Side-chain edits in a minibinder against eIF1

A tryptophan stands out from one helix of eukaryotic translation initiation factor eIF1, beside a neighbouring helix rich in lysines. The starting design, a 77-residue minibinder, met this surface with its first two helices and their flanking loops. No experiments were involved: all structures and effects on binding are computational predictions.

Target sequence: MSSSIENLKTFDPFADASKSEEGSGQDSLIHIRIQQRNGRKTLTTVQGISEDYDKKKIVKAFKKEFACNGTVVEHPEYGEVIQLQGDQRNKVCDLLVTWKLATAGNLKVHGF

Starting binder: QPPAGPYFDPGDTPAEIADANAIVAATRRFRAFSRRLLRRAGRGSRRTHRIIRRHMRLFIRFVLELLRPGGEEILLQ

Predicted complex (target, then binder):
Amino acid sequence: MSSSIENLKTFDPFADASKSEEGSGQDSLIHIRIQQRNGRKTLTTVQGISEDYDKKKIVKAFKKEFACNGTVVEHPEYGEVIQLQGDQRNKVCDLLVTWKLATAGNLKVHGF
Amino acid sequence: QPPAGPYFDPGDTPAEIADANAIVAATRRFRAFSRRLLRRAGRGSRRTHRIIRRHMRLFIRFVLELLRPGGEEILLQ
Repeated sequence: MSSSIENLKTFDPFADASKSEEGSGQDSLIHIRIQQRNGRKTLTTVQGISEDYDKKKIVKAFKKEFACNGTVVEHPEYGEVIQLQGDQRNKVCDLLVTWKLATAGNLKVHGF
Repeated sequence: QPPAGPYFDPGDTPAEIADANAIVAATRRFRAFSRRLLRRAGRGSRRTHRIIRRHMRLFIRFVLELLRPGGEEILLQ
């Protein structure tokens, strides 16, 4: 049972040490999708990271940490989208939360 | 993309490579540090969690500063 009632008044917006405003402070969702192209090759896409952050650096860090290929593509509707080789959904979620670019509540992970 | 530093492309600048390497190194060090402290002092220790949180704040500030485009905002103070 959460202690939501007692936290309503004394619920420190900062007591969420995980709610650190040092991160993006982003309210919109970050969408993490998987897709298959040309047979069995799998691709992970990451959409919605704030424009305040350099997605080219983010993808380079992902590539090194996940040992996979990746790139940033420009989408007419969604803007910069990170593409990674393979199914990296869990690893992406973990790193984005670790860096405070997202919270678990801001991440929407889509299945197949 | 070769295995030795294999994630970088020929067009990447030395500065971009250095930033990515620093971010990954810092992430790995923070995770290892946190795991070691929690293992040594127990996961319920308030002192251990305070130490980890202090390091986490410094780590996050470091990473996010490197993830921002350039450093122009720093020069505009």

Each step was compared with the incumbent, the best design up to that point. The first edit, Phe59→Trp in the binder's second helix, left the modelled interaction about as strong as before. Phenylalanine had rested against target Thr98 and Trp99, whereas the larger indole found no steady partner. The binder shifted, and its Glu72 replaced Asp19 in pairing with target Lys57. Such rearrangements may have offset the loss, and Phe59 stayed.

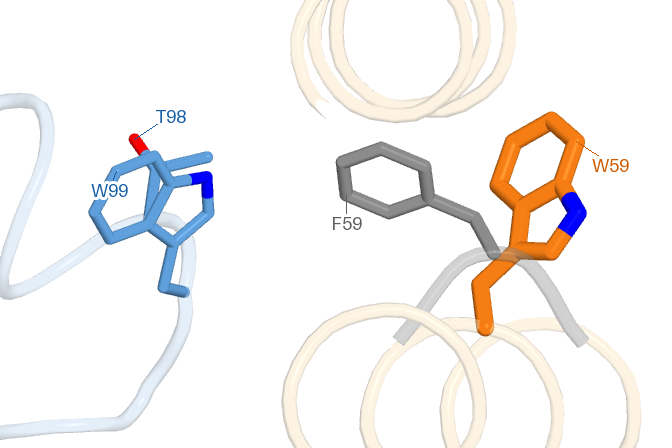
Phe59→Trp near target Thr98 and Trp99, with the old side chain gray, the new one orange and target residues blue. Here and below, any dashes link polar atoms that lie close in one sampled model; the text counts only contacts that most of the models share.

Ile23→Tyr, in the first helix, had a large negative predicted effect. Isoleucine had lain against target Trp99, and with tyrosine the binder could not be placed reliably. A long, polar-tipped ring probably did not fit the space beside the indole.

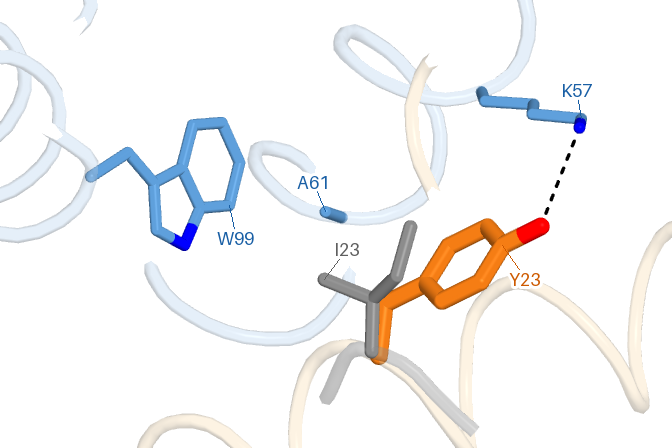
Ile23→Tyr with target Lys57, Ala61 and Trp99.

With Leu67→Trp, at the end of the second helix, the modelled interaction became much weaker. Leucine had nestled against target Ile58 and Leu101 while its backbone hydrogen-bonded to that of target Asp54. The variant had no well-defined binding mode, suggesting that an indole was too bulky for this recess.

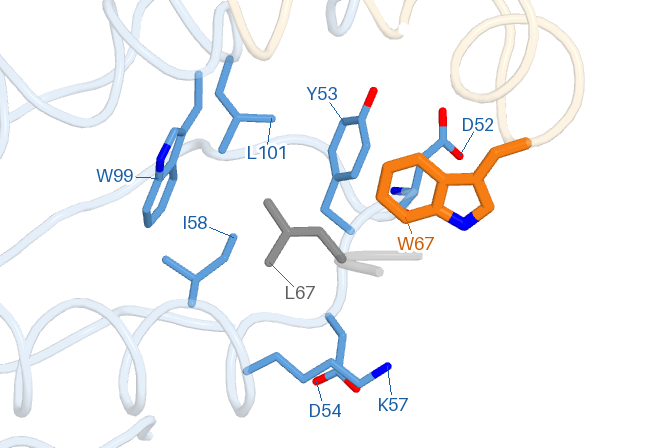
Leu67→Trp laid onto the earlier pose, among target Tyr53, Asp54, Ile58, Trp99 and Leu101.

The predicted effect of Leu64→Glu, a turn earlier, was strongly negative. Leucine had touched target Gly23, Tyr53 and Leu101, and no trustworthy arrangement emerged with glutamate. The likely cost was stripping water from a carboxylate against a largely nonpolar patch.

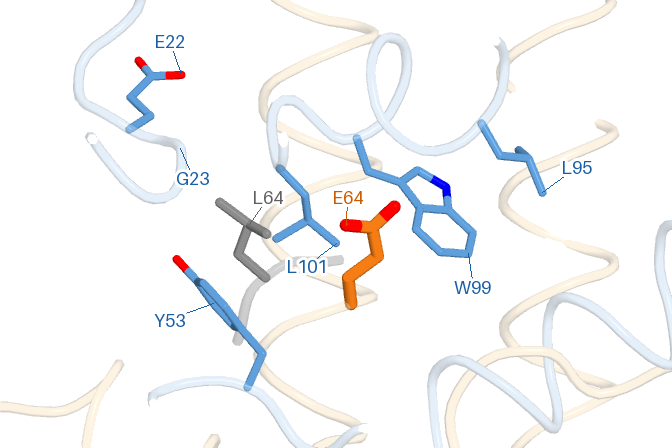
Leu64→Glu superimposed on the earlier pose, near target Gly23, Tyr53 and Leu101.

Arg28→Lys, in the first helix, weakened the modelled interaction greatly. Arginine had lain along target Glu65 and formed a salt bridge with it. Although lysine kept the charge, the binder's placement became uncertain, so the reach and hydrogen-bonding geometry of the guanidinium group may have mattered.

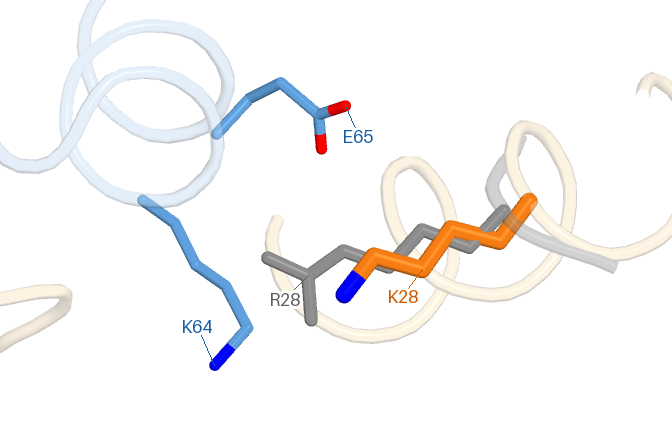
Arg28→Lys beside target Lys64 and Glu65.

Met56→Glu, in the second helix, made the modelled interaction stronger and gave a new incumbent. Methionine had only grazed target Ala17; in the shifted complex, glutamate just reached target Lys100. An acid near that lysine plausibly added attraction, though so light a contact does not fully explain the gain.

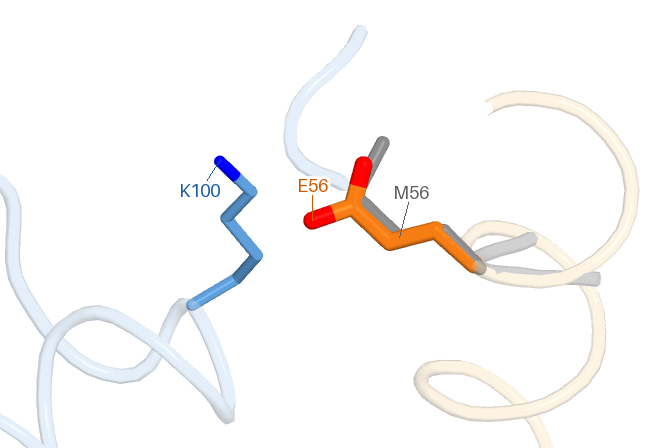
Met56→Glu near target Lys100, with the old binder laid onto the new pose.

For Asn21→Tyr, in the first helix, the predicted effect was neutral. Asparagine had both touched and hydrogen-bonded to target Lys64. Tyrosine kept only the packing, while binder Val24 gained contact with target Glu65. The exchange appeared even, and Asn21 remained.

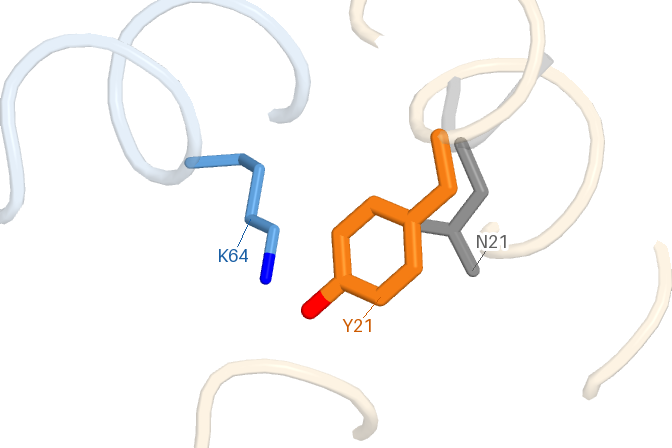
Asn21→Tyr beside target Lys64.

Arg68→Glu, in the loop after the second helix, left the modelled interaction far weaker. Arginine had leaned on target Tyr53, with a backbone hydrogen bond to target Lys57, and the variant could not be positioned with confidence. Repulsion from nearby target Asp52 and Asp54 is a reasonable explanation.

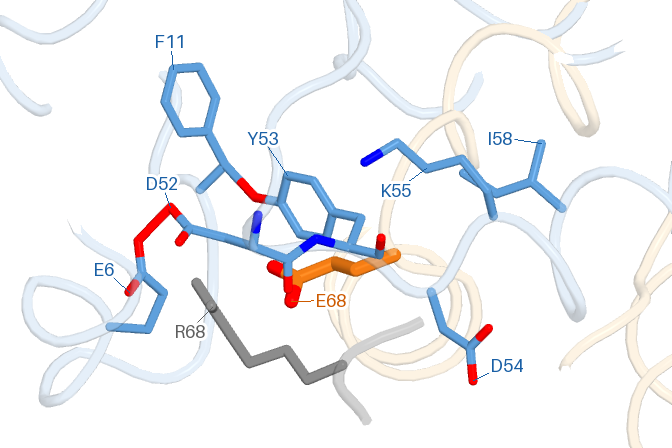
Arg68→Glu laid onto the earlier pose, near target Asp52, Tyr53 and Asp54.

Ile60→Phe, in the second helix, had a strongly negative predicted effect. Isoleucine had contacted target Lys100; phenylalanine also reached target Trp99, and binder Pro69 met target Asp54. These added contacts do not explain the decline, although the rigid ring may have crowded the interface.

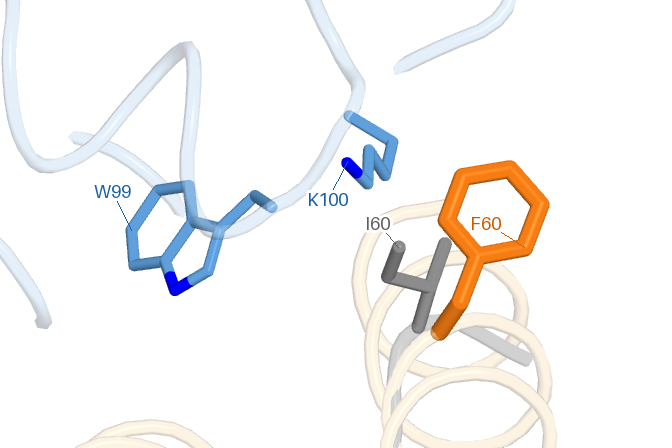
Ile60→Phe with target Trp99 and Lys100, the old binder superimposed on the new pose.

After Leu67→Phe the modelled interaction was essentially unchanged, and leucine was retained. In the incumbent it touched target Tyr53, Lys57 and Ile58. Phenylalanine preserved those contacts and the backbone bond to target Asp54, and extended to target Trp99 and Leu101. The recess apparently had room for a phenyl ring, unlike the earlier indole, but offered no reward for it.

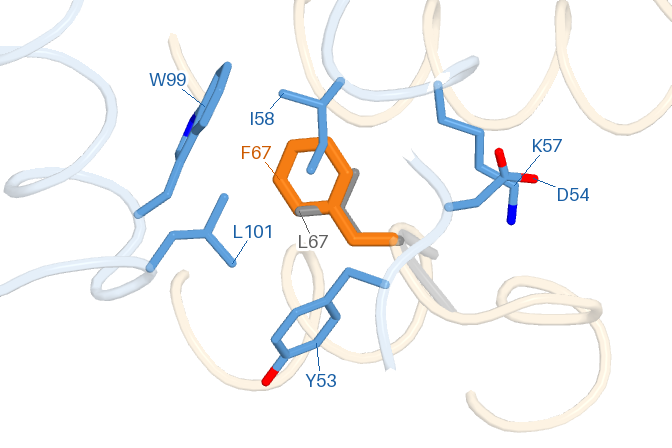
Leu67→Phe among target Tyr53, Asp54, Lys57, Ile58, Trp99 and Leu101.

Ala20→Phe/Leu66→Gln, with an edit in each main helix, made the modelled interaction much weaker. Alanine had touched target Lys60, and phenylalanine spread to target Lys64 as well. Glutamine kept leucine's backbone hydrogen bond to target Lys57, and binder Ile60 gained contact with target Trp99. Crowding at position 20 or loss of the nonpolar leucine could have been responsible; this step could not separate them.

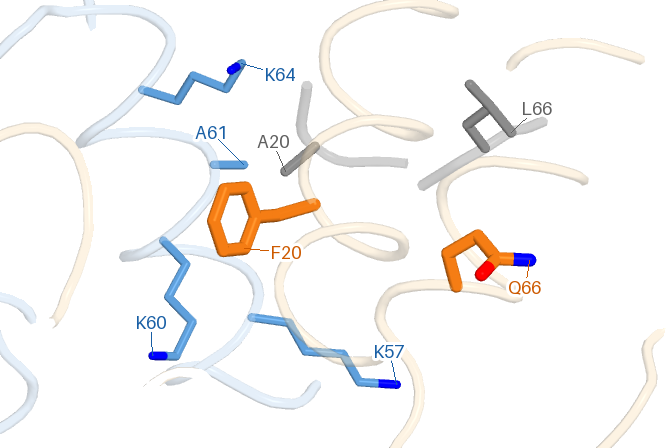
Ala20→Phe/Leu66→Gln with target Lys57, Lys60, Ala61 and Lys64.

Ala20→Val/Ile60→Val had a positive predicted effect, and both edits were carried forward. Val20 extended alanine's contact with target Lys60 to Lys57 and Ala61, while Val60 touched target Trp99 in addition to Lys100. Target Glu65 gained packing from binder Val24 and Arg28 but lost its salt bridge to Arg31. Compact branched side chains may have seated the helices better, though neither edit can be credited alone.

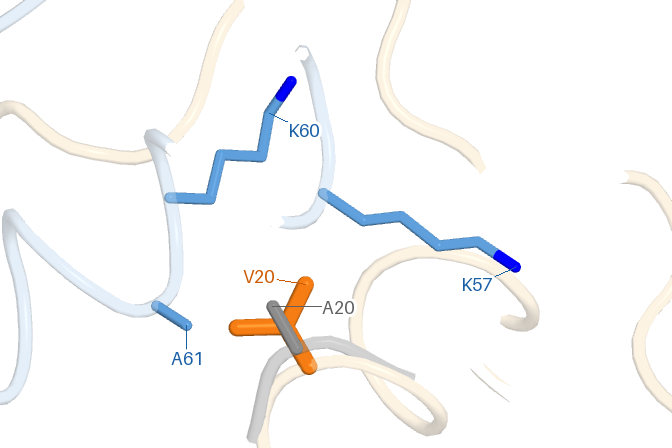
Ala20→Val against target Lys57, Lys60 and Ala61.

Asp12→Glu, in the loop before the first helix, made no appreciable difference to the modelled interaction and was not kept. Either acid lay against target Lys60 and formed a salt bridge, so the flexible lysine seemed to accommodate both lengths. Elsewhere, binder Tyr7 lost its packing while Val20 and Arg68 gained contacts.

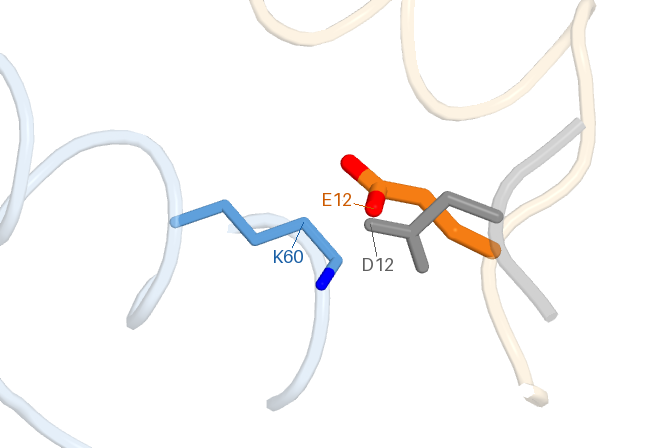
Asp12→Glu beside target Lys60.

With Asp19→Ala, in the first helix, the modelled interaction grew stronger, and the variant became the incumbent. Aspartate had formed a salt bridge with target Lys57, which alanine scarcely reached. However, binder Arg31 regained its bridge to target Glu65, Arg68 made a backbone hydrogen bond to target Lys57, and Pro69 settled against target Tyr53. Exposed salt bridges often contribute little, and these contacts, together with alanine's greater helix propensity, may have outweighed the loss.

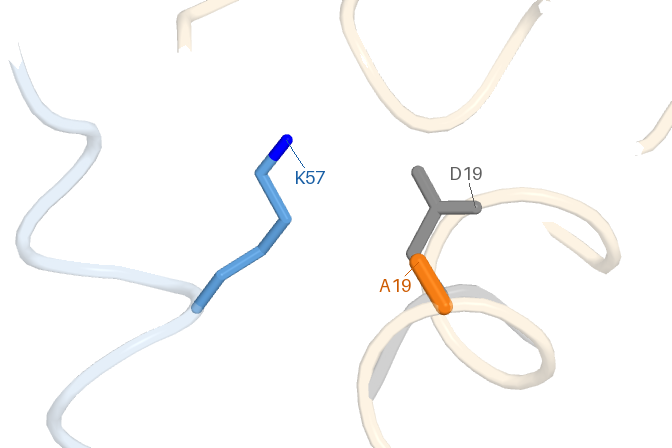
Asp19→Ala beside target Lys57.

The predicted effect of Pro69→Asp, in the loop beyond the second helix, was neutral, so proline stayed. Its contact with target Tyr53 gave way to a negative charge close to target Asp54, and binder Arg31 lost its bridge to target Glu65. A new hydrogen bond from binder Arg68 to Tyr53 and contact between binder Val24 and Glu65 perhaps compensated.

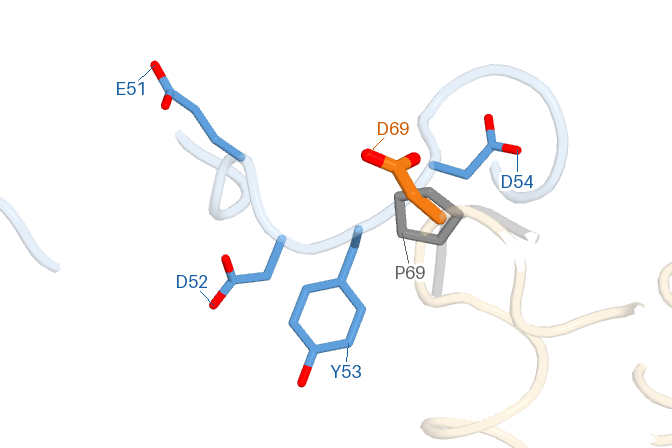
Pro69→Asp near target Glu51, Asp52, Tyr53 and Asp54.

Arg31→Lys, in the first helix, left the modelled interaction about level and was not adopted. Arginine had bridged target Glu65 and Asp94 and hydrogen-bonded to Thr98. Lysine kept only the Asp94 salt bridge, suggesting that the other links were dispensable.

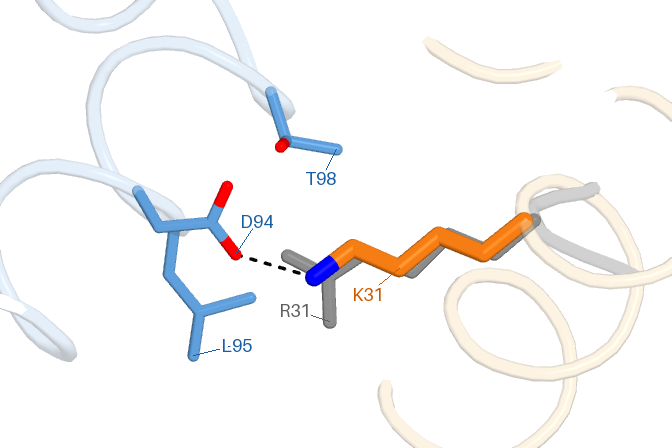
Arg31→Lys near target Asp94, Leu95 and Thr98, with the old binder laid onto the new pose.

The best design overall carried Asp19→Ala/Ala20→Val/Met56→Glu/Ile60→Val. Its modelled interaction was far stronger than that of the starting binder, with a confidently predicted interface in which Glu56 formed a salt bridge to target Lys100.

Final binder: QPPAGPYFDPGDTPAEIAAVNAIVAATRRFRAFSRRLLRRAGRGSRRTHRIIRRHERLFVRFVLELLRPGGEEILLQ

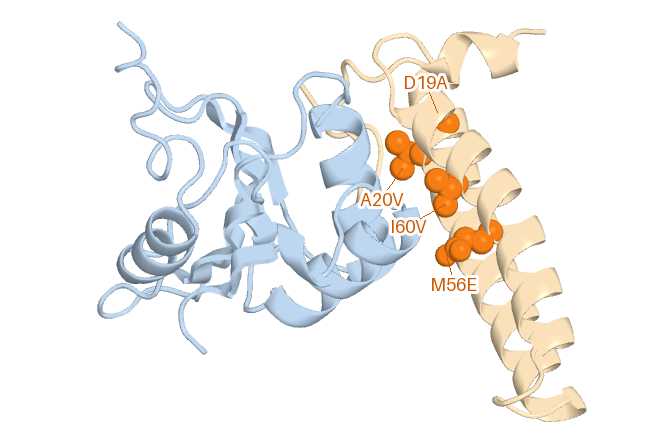
The whole final complex, with the target pale blue, the binder pale orange and side chains that differ from the start as orange spheres.

The predictions favored a closely fitted nonpolar core, with binder Ile23, Phe59, Val60, Val63 and Leu67 around target Trp99, and Leu64 against target Tyr53 and Leu101. Valines at binder positions 20 and 60 were favored as a pair. Extra bulk was at best neutral, as with tryptophan at 59 or phenylalanine at 67. The models argued against tyrosine at 23, phenylalanine at 60, tryptophan at 67, glutamate at 64 and the Phe20/Gln66 combination.

Around that core, the predictions favored arginine at binder position 28 facing target Glu65, either arginine or lysine at 31 facing target Asp94, and arginine rather than glutamate at 68 beside the target's acidic loop. Acids suited binder positions 12 and 56, opposite target Lys60 and Lys100, but at 19 alanine was preferred even at the price of a salt bridge.